Q: The target is a DUF4124 domain-containing protein from Comamonas: MSMNKALCIAAAVLAICHNASASNWESCDLKVQVRDRQSNRAELQTRVIEAKPQAQAECPQPGSALSFRPETEDYQSELPRRQWPSPGKTVNVRYRYLDGECKERGPCRIQHYSPVPR

The starting nanobody, numbered sequentially like the target, is: EVQLVESGGGLVQPGGSLRLSCAASGFTFSNDYMYWVRQAPGKGLEWVSEIRYDPSRTKYPDSVKGRFTISRDNAKNTLYLQMNSLRPEDTAVYYCAKRDPFSLSNDYDYRGQGTLVTVSS

A: All structures and binding effects here are computed, not measured.

Q: Binder Arg99 and Ser103 hydrogen-bond to target Pro107 and Gln111, while Leu104 rests against target Glu43 and Arg69. How does Arg99→Gly/Ser103→Thr/Leu104→Pro change affinity?

A: It probably leaves it unchanged. Those contacts fade, but Pro104 meets target Gln111 and binder Lys59 pairs with target Asp99, perhaps compensating.

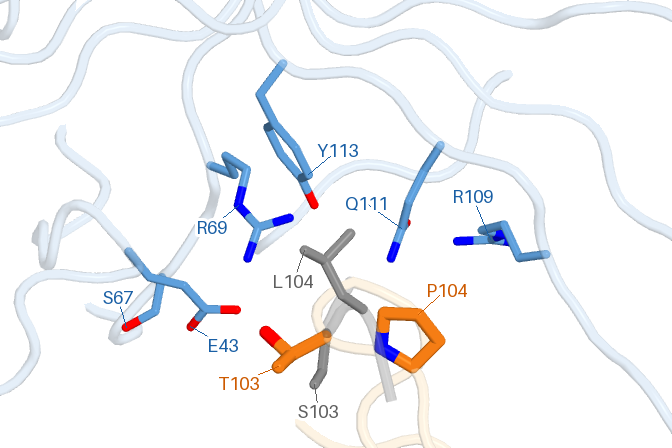
Leu104→Pro and Ser103→Thr near target Glu43, Arg69 and Gln111, with old side chains gray, new ones orange and target residues blue. In every panel, a dashed line is a polar contact in that particular model; the text counts only contacts that most of the models share.

Q: Binder Phe102 nestles against target Glu58, Cys59, Pro60 and Tyr95, and Tyr108 against target Arg105. How does Phe102→Met/Tyr108→Ile compare with the start?

A: It is predicted to fall far short, with no reliable binding arrangement. Either aromatic ring, or both, may be needed.

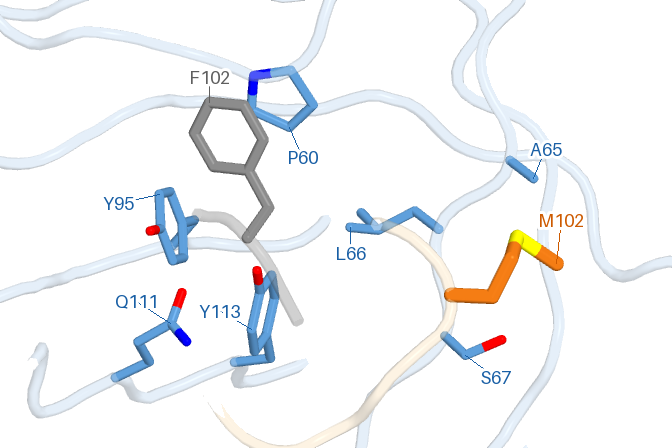
Phe102→Met overlaid on the earlier pose, near target Pro60 and Tyr95.

Q: Binder Asn106 touches target Cys108 and hydrogen-bonds to the target's Arg109 backbone. Would I regret ordering Asn106→Ser?

A: Not really; predicted binding holds. Serine makes no lasting contact, suggesting that asparagine's contacts are dispensable.

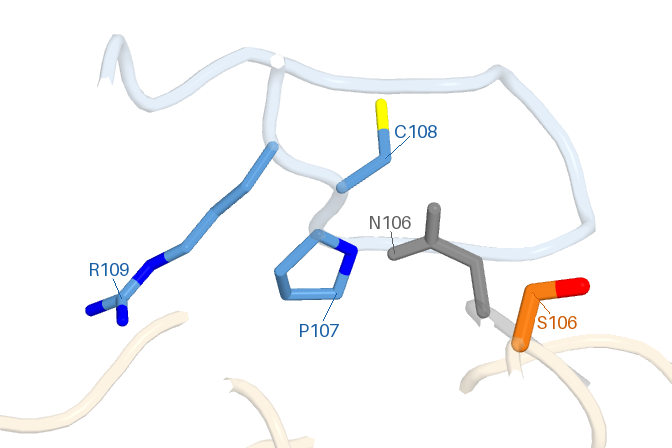
Asn106→Ser beside target Cys108 and Arg109.

Q: Does Arg99→Lys, at the hydrogen bond to the target's Pro107 backbone, strengthen or weaken binding?

A: Neither, in the prediction. Lysine, also long and positive, makes the same bond.

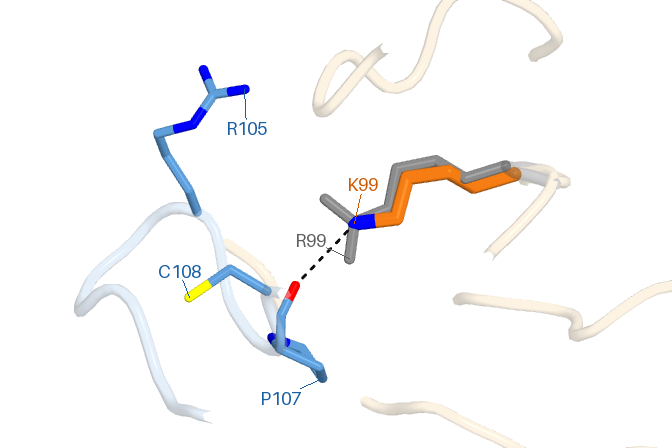
Arg99→Lys beside target Pro107.

Q: Binder Asn31 hydrogen-bonds to target Gln61. True or false: Asn31→Ser/Arg99→Lys would favor binding.

A: False; expected binding is about the same. Both replacements preserve their predecessors' hydrogen bonds, which may explain the tolerance.

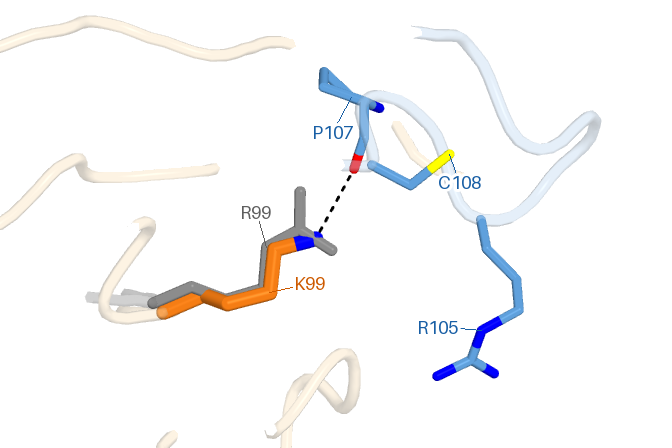
Arg99→Lys near target Arg105, Pro107 and Cys108.

Q: Binder Tyr35 grazes target Pro107. How does changing it alongside those two positions, as Asn31→Asp/Tyr35→Phe/Arg99→Glu, affect affinity?

A: It probably lowers it sharply, and no convincing complex emerges. Added negative charge may suit this partly acidic site poorly, but no single swap can be blamed.

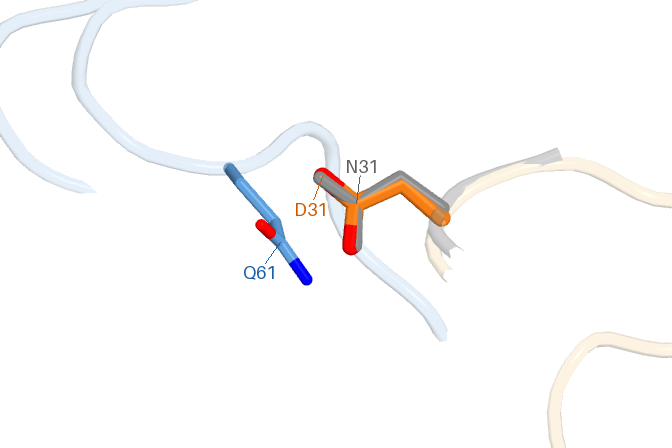
Asn31→Asp overlaid on the earlier pose, beside target Gln61.

Q: Binder Asp107 forms a salt bridge with target Arg105, and Asn106 contacts target Cys108 and Arg109. How does Asn106→Asp/Asp107→Glu compare with the start?

A: The predictions match closely. The bridge disappears and Asp106 only skims the target, so that charge pair seems optional.

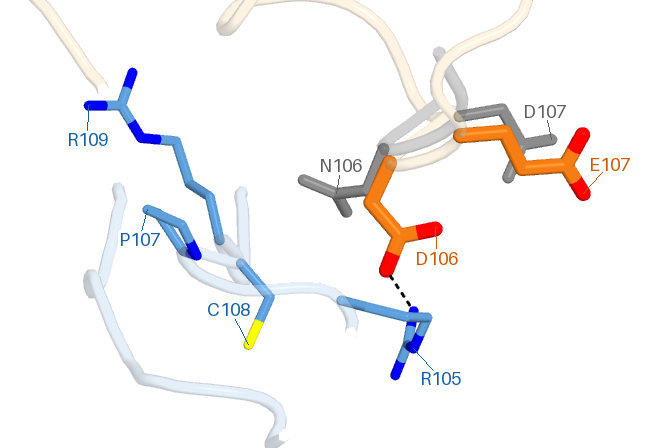
Asn106→Asp/Asp107→Glu near target Arg105 and Cys108.

Q: Binder Arg99 and Tyr108 hydrogen-bond to the target backbone at Pro107 and Arg105. Is Arg99→Phe/Tyr108→Phe something I'd regret ordering?

A: Probably; computed binding worsens. Phenylalanine side chains cannot make those bonds, and neither stays in contact. Since glycine was tolerated at 99 in another variant, ring bulk there or the missing Tyr108 hydroxyl may be responsible.

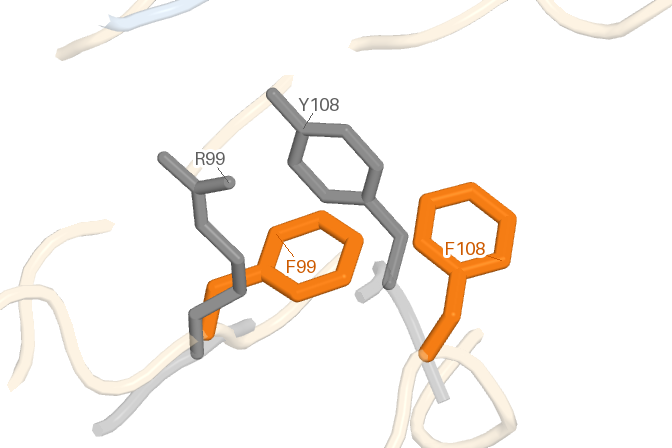
Arg99→Phe/Tyr108→Phe, with the old binder overlaid on the new pose.

Q: Binder Ser105 has no stable contact, unlike Asn106 at target Cys108 and Arg109. Does Ser105→Asn/Asn106→Met strengthen or weaken binding?

A: It is predicted to strengthen it, making this the best design so far, and both swaps carry forward. Met106 lies against target Cys108 and Arg109, while Asn105 stays free. Methionine's flexible, nonpolar chain may fit better, though its effect isn't isolated.

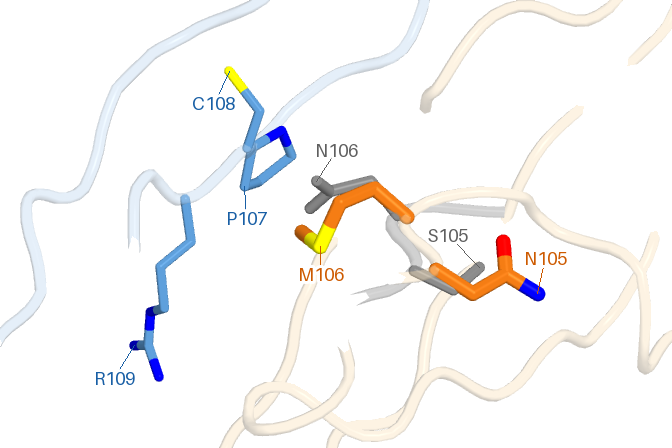
Ser105→Asn/Asn106→Met near target Cys108 and Arg109.

Q: Binder Glu50 leans on target Pro107, and Lys59 brushes target Asp99 and Pro107. True or false: Glu50→Thr/Lys59→His would favor binding.

A: False; it would strongly disfavor modelled binding, leaving no dependable pose. The shorter side chains may no longer support target Pro107.

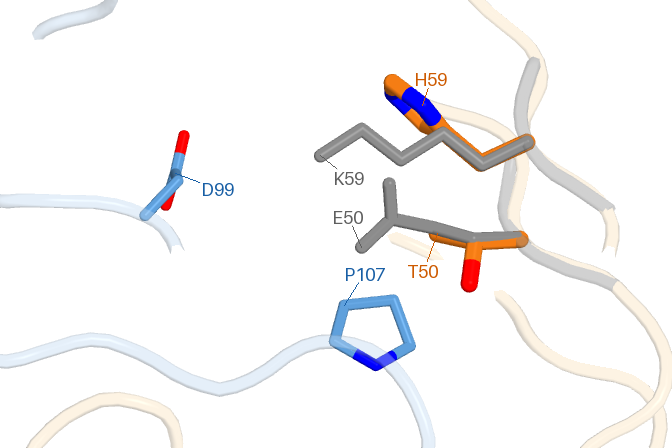
Glu50→Thr/Lys59→His overlaid on the earlier pose, near target Asp99 and Pro107.

Q: Binder Tyr33 hydrogen-bonds to target Glu58, and Tyr108 to target Arg105. How does Tyr33→Asn/Tyr108→Trp change affinity?

A: It probably lowers it greatly. Both replacements make only glancing contact. Asparagine may lack the reach, and tryptophan has no hydroxyl to offer.

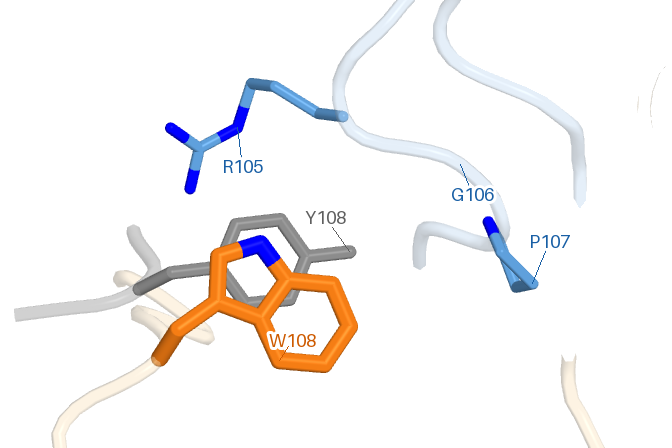
Tyr108→Trp near target Arg105, Gly106 and Pro107.

Q: Binder Tyr33 bonds to target Glu58, Phe102 covers target Pro60 and Tyr95, and Ser103's backbone bonds to target Gln111. How does Tyr33→Phe/Phe102→Arg/Ser103→Lys compare with the best design so far?

A: It falls far short in the prediction, and its placement is uncertain. Removing a hydroxyl and putting charge on a largely nonpolar patch could both hurt.

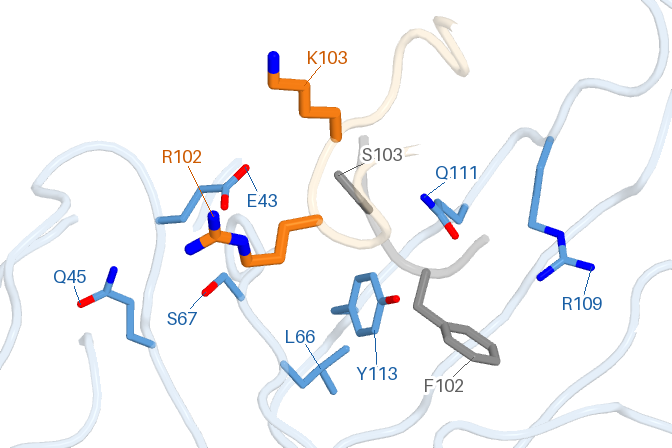
Phe102→Arg and Ser103→Lys overlaid on the earlier pose, near target Gln111 and Tyr113.

Q: Binder Tyr53 sits against target Gln61. Would I regret ordering Tyr53→Arg?

A: No, it improves predicted binding and is kept. Arg53 hydrogen-bonds to the target's Cys59 backbone, and binder Tyr33 regains a bond to target Arg109. Positive charge near target Glu58 may also help.

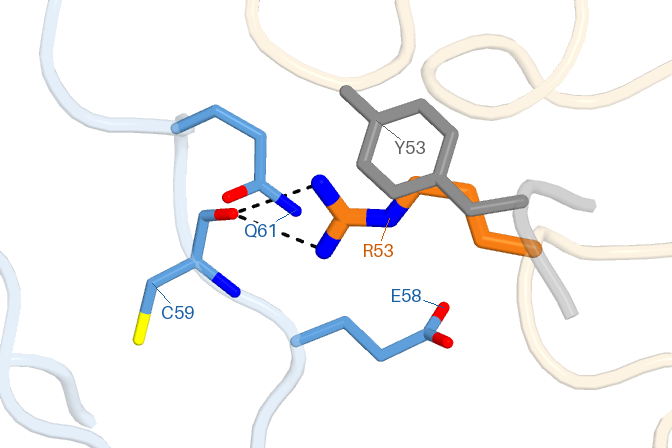
Tyr53→Arg beside target Glu58, Cys59 and Gln61.

Q: With Arg53 holding target Cys59 and Leu104 now only skimming target Glu43 and Gln111, does Arg53→Glu/Leu104→Thr strengthen or weaken binding?

A: It is predicted to weaken it. Thr104 gains a hydrogen bond to target Glu43, but Glu53 loses contact. Glutamate cannot donate arginine's bond and may be repelled by target Glu58.

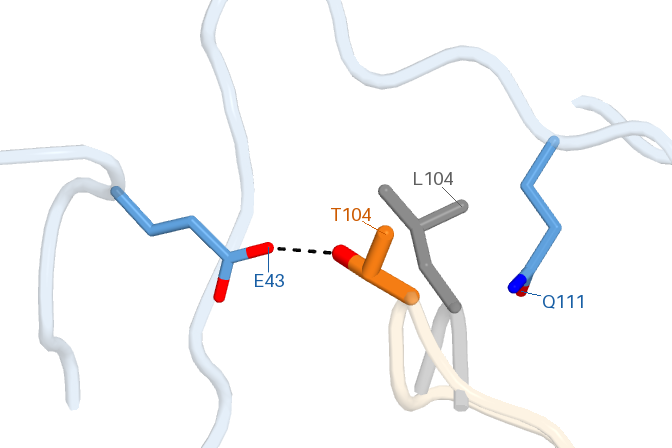
Leu104→Thr near target Glu43 and Gln111.

Q: Binder Asp54 just reaches target Glu58. True or false: Asp54→Ala would favor binding.

A: False; it is expected to disfavor it. Ala54 has no lasting contact, and binder Pro101's backbone bond moves from target Arg109 to Gln111. These contacts don't clearly explain the loss.

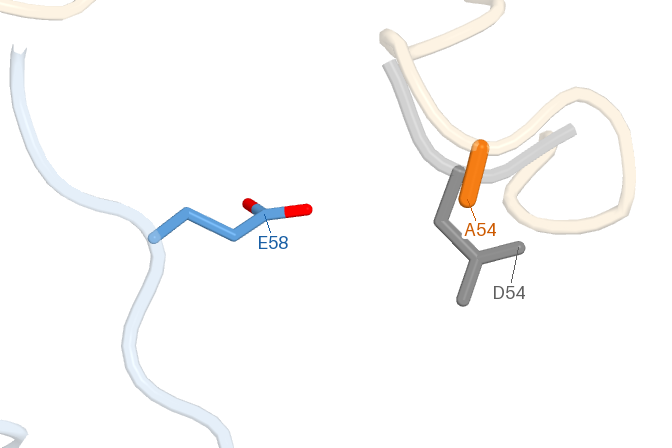
Asp54→Ala near target Glu58.

Q: Binder Asp32 has no regular target partner. How does Asp32→Tyr change affinity?

A: It probably lowers it. Tyr32 grazes target Glu58 and Gln61, and the binder shifts: its Tyr33 changes hydrogen bonds and its Trp47 loses a backbone bond to target Glu104. The larger ring may unsettle the fit.

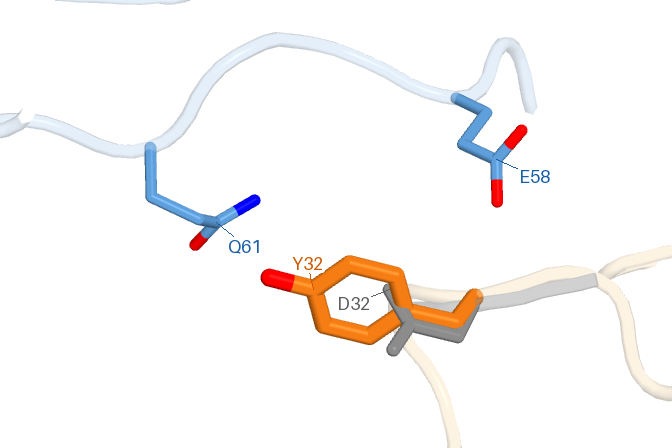
Asp32→Tyr near target Glu58 and Gln61, with the old binder overlaid on the new pose.

Q: Binder Asp32 and Ser56 lack stable contacts, while Asp107 pairs with target Arg105. How does Asp32→Tyr/Ser56→Asn/Asp107→Ser compare with the best design so far?

A: It is predicted to outperform it, and all three swaps are kept. None of the new residues holds the target and the salt bridge is gone, so the contacts leave this gain unexplained, especially as Asp32→Tyr alone fares worse.

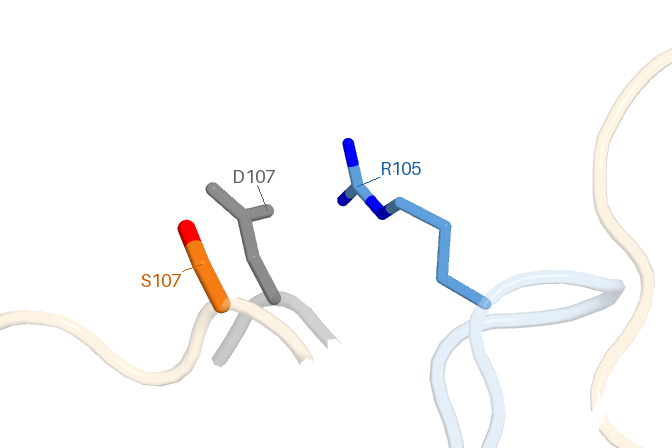
Asp107→Ser near target Arg105.

Q: Binder Glu50 touches target Pro107, Arg53 bonds to target Cys59, and Lys59 brushes target Asp99. Is Glu50→Tyr/Arg53→Tyr/Lys59→Asp something I'd regret ordering?

A: Probably; computed binding gets much worse, without a trustworthy pose. It undoes the favorable Arg53 swap, and may add crowding at target Pro107 and repulsion from target Asp99.

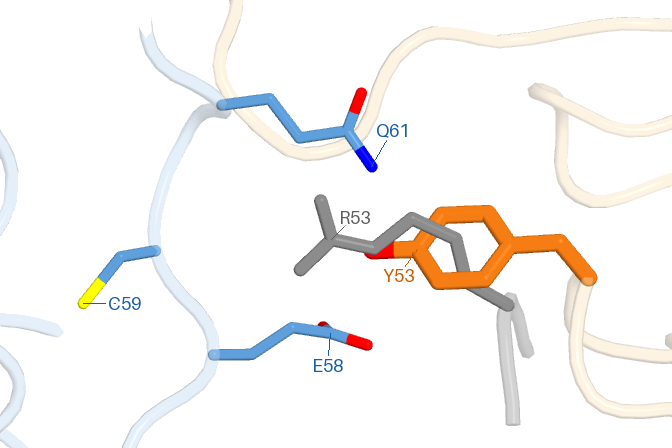
Arg53→Tyr beside target Glu58, Cys59 and Gln61.

Q: Which design is best overall?

A: The one carrying Asp32→Tyr/Tyr53→Arg/Ser56→Asn/Ser105→Asn/Asn106→Met/Asp107→Ser, with a confidently modelled interface and far better predicted binding than the start: EVQLVESGGGLVQPGGSLRLSCAASGFTFSNYYMYWVRQAPGKGLEWVSEIRRDPNRTKYPDSVKGRFTISRDNAKNTLYLQMNSLRPEDTAVYYCAKRDPFSLNMSYDYRGQGTLVTVSS

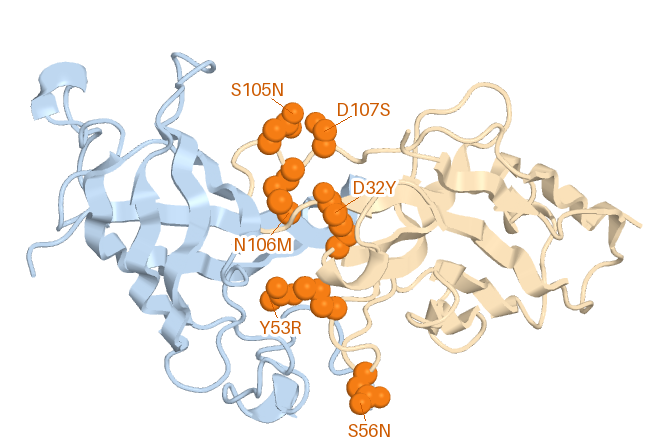
The final complex, with the target pale blue, the binder pale orange and changed side chains as orange spheres.

Q: What does this target want from a binder?

A: The predictions favor hydrogen-bond donors and positive charge around target Glu58. Binder Tyr33 bonds to it, binder Arg52 and Arg57 form salt bridges with it, and binder Arg53, the only gain traced to one swap, reaches the neighboring backbone.

They also favor an aromatic binder Phe102 against target Pro60 and Tyr95, binder Tyr108 at target Arg105, and binder Trp47 and Glu50 around target Pro107, though that evidence comes from contacts and combined swaps. Binder position 99 accepts lysine, and 107 needs no salt bridge. Methionine at 106 may help, although it is not among the final design's steady contacts.

The predictions discourage stripping those aromatic anchors, replacing binder Glu50 and Lys59 together, trimming binder Asp54 to alanine, adding Tyr32 alone, and combinations that put acids at binder positions 53, 59 or 99.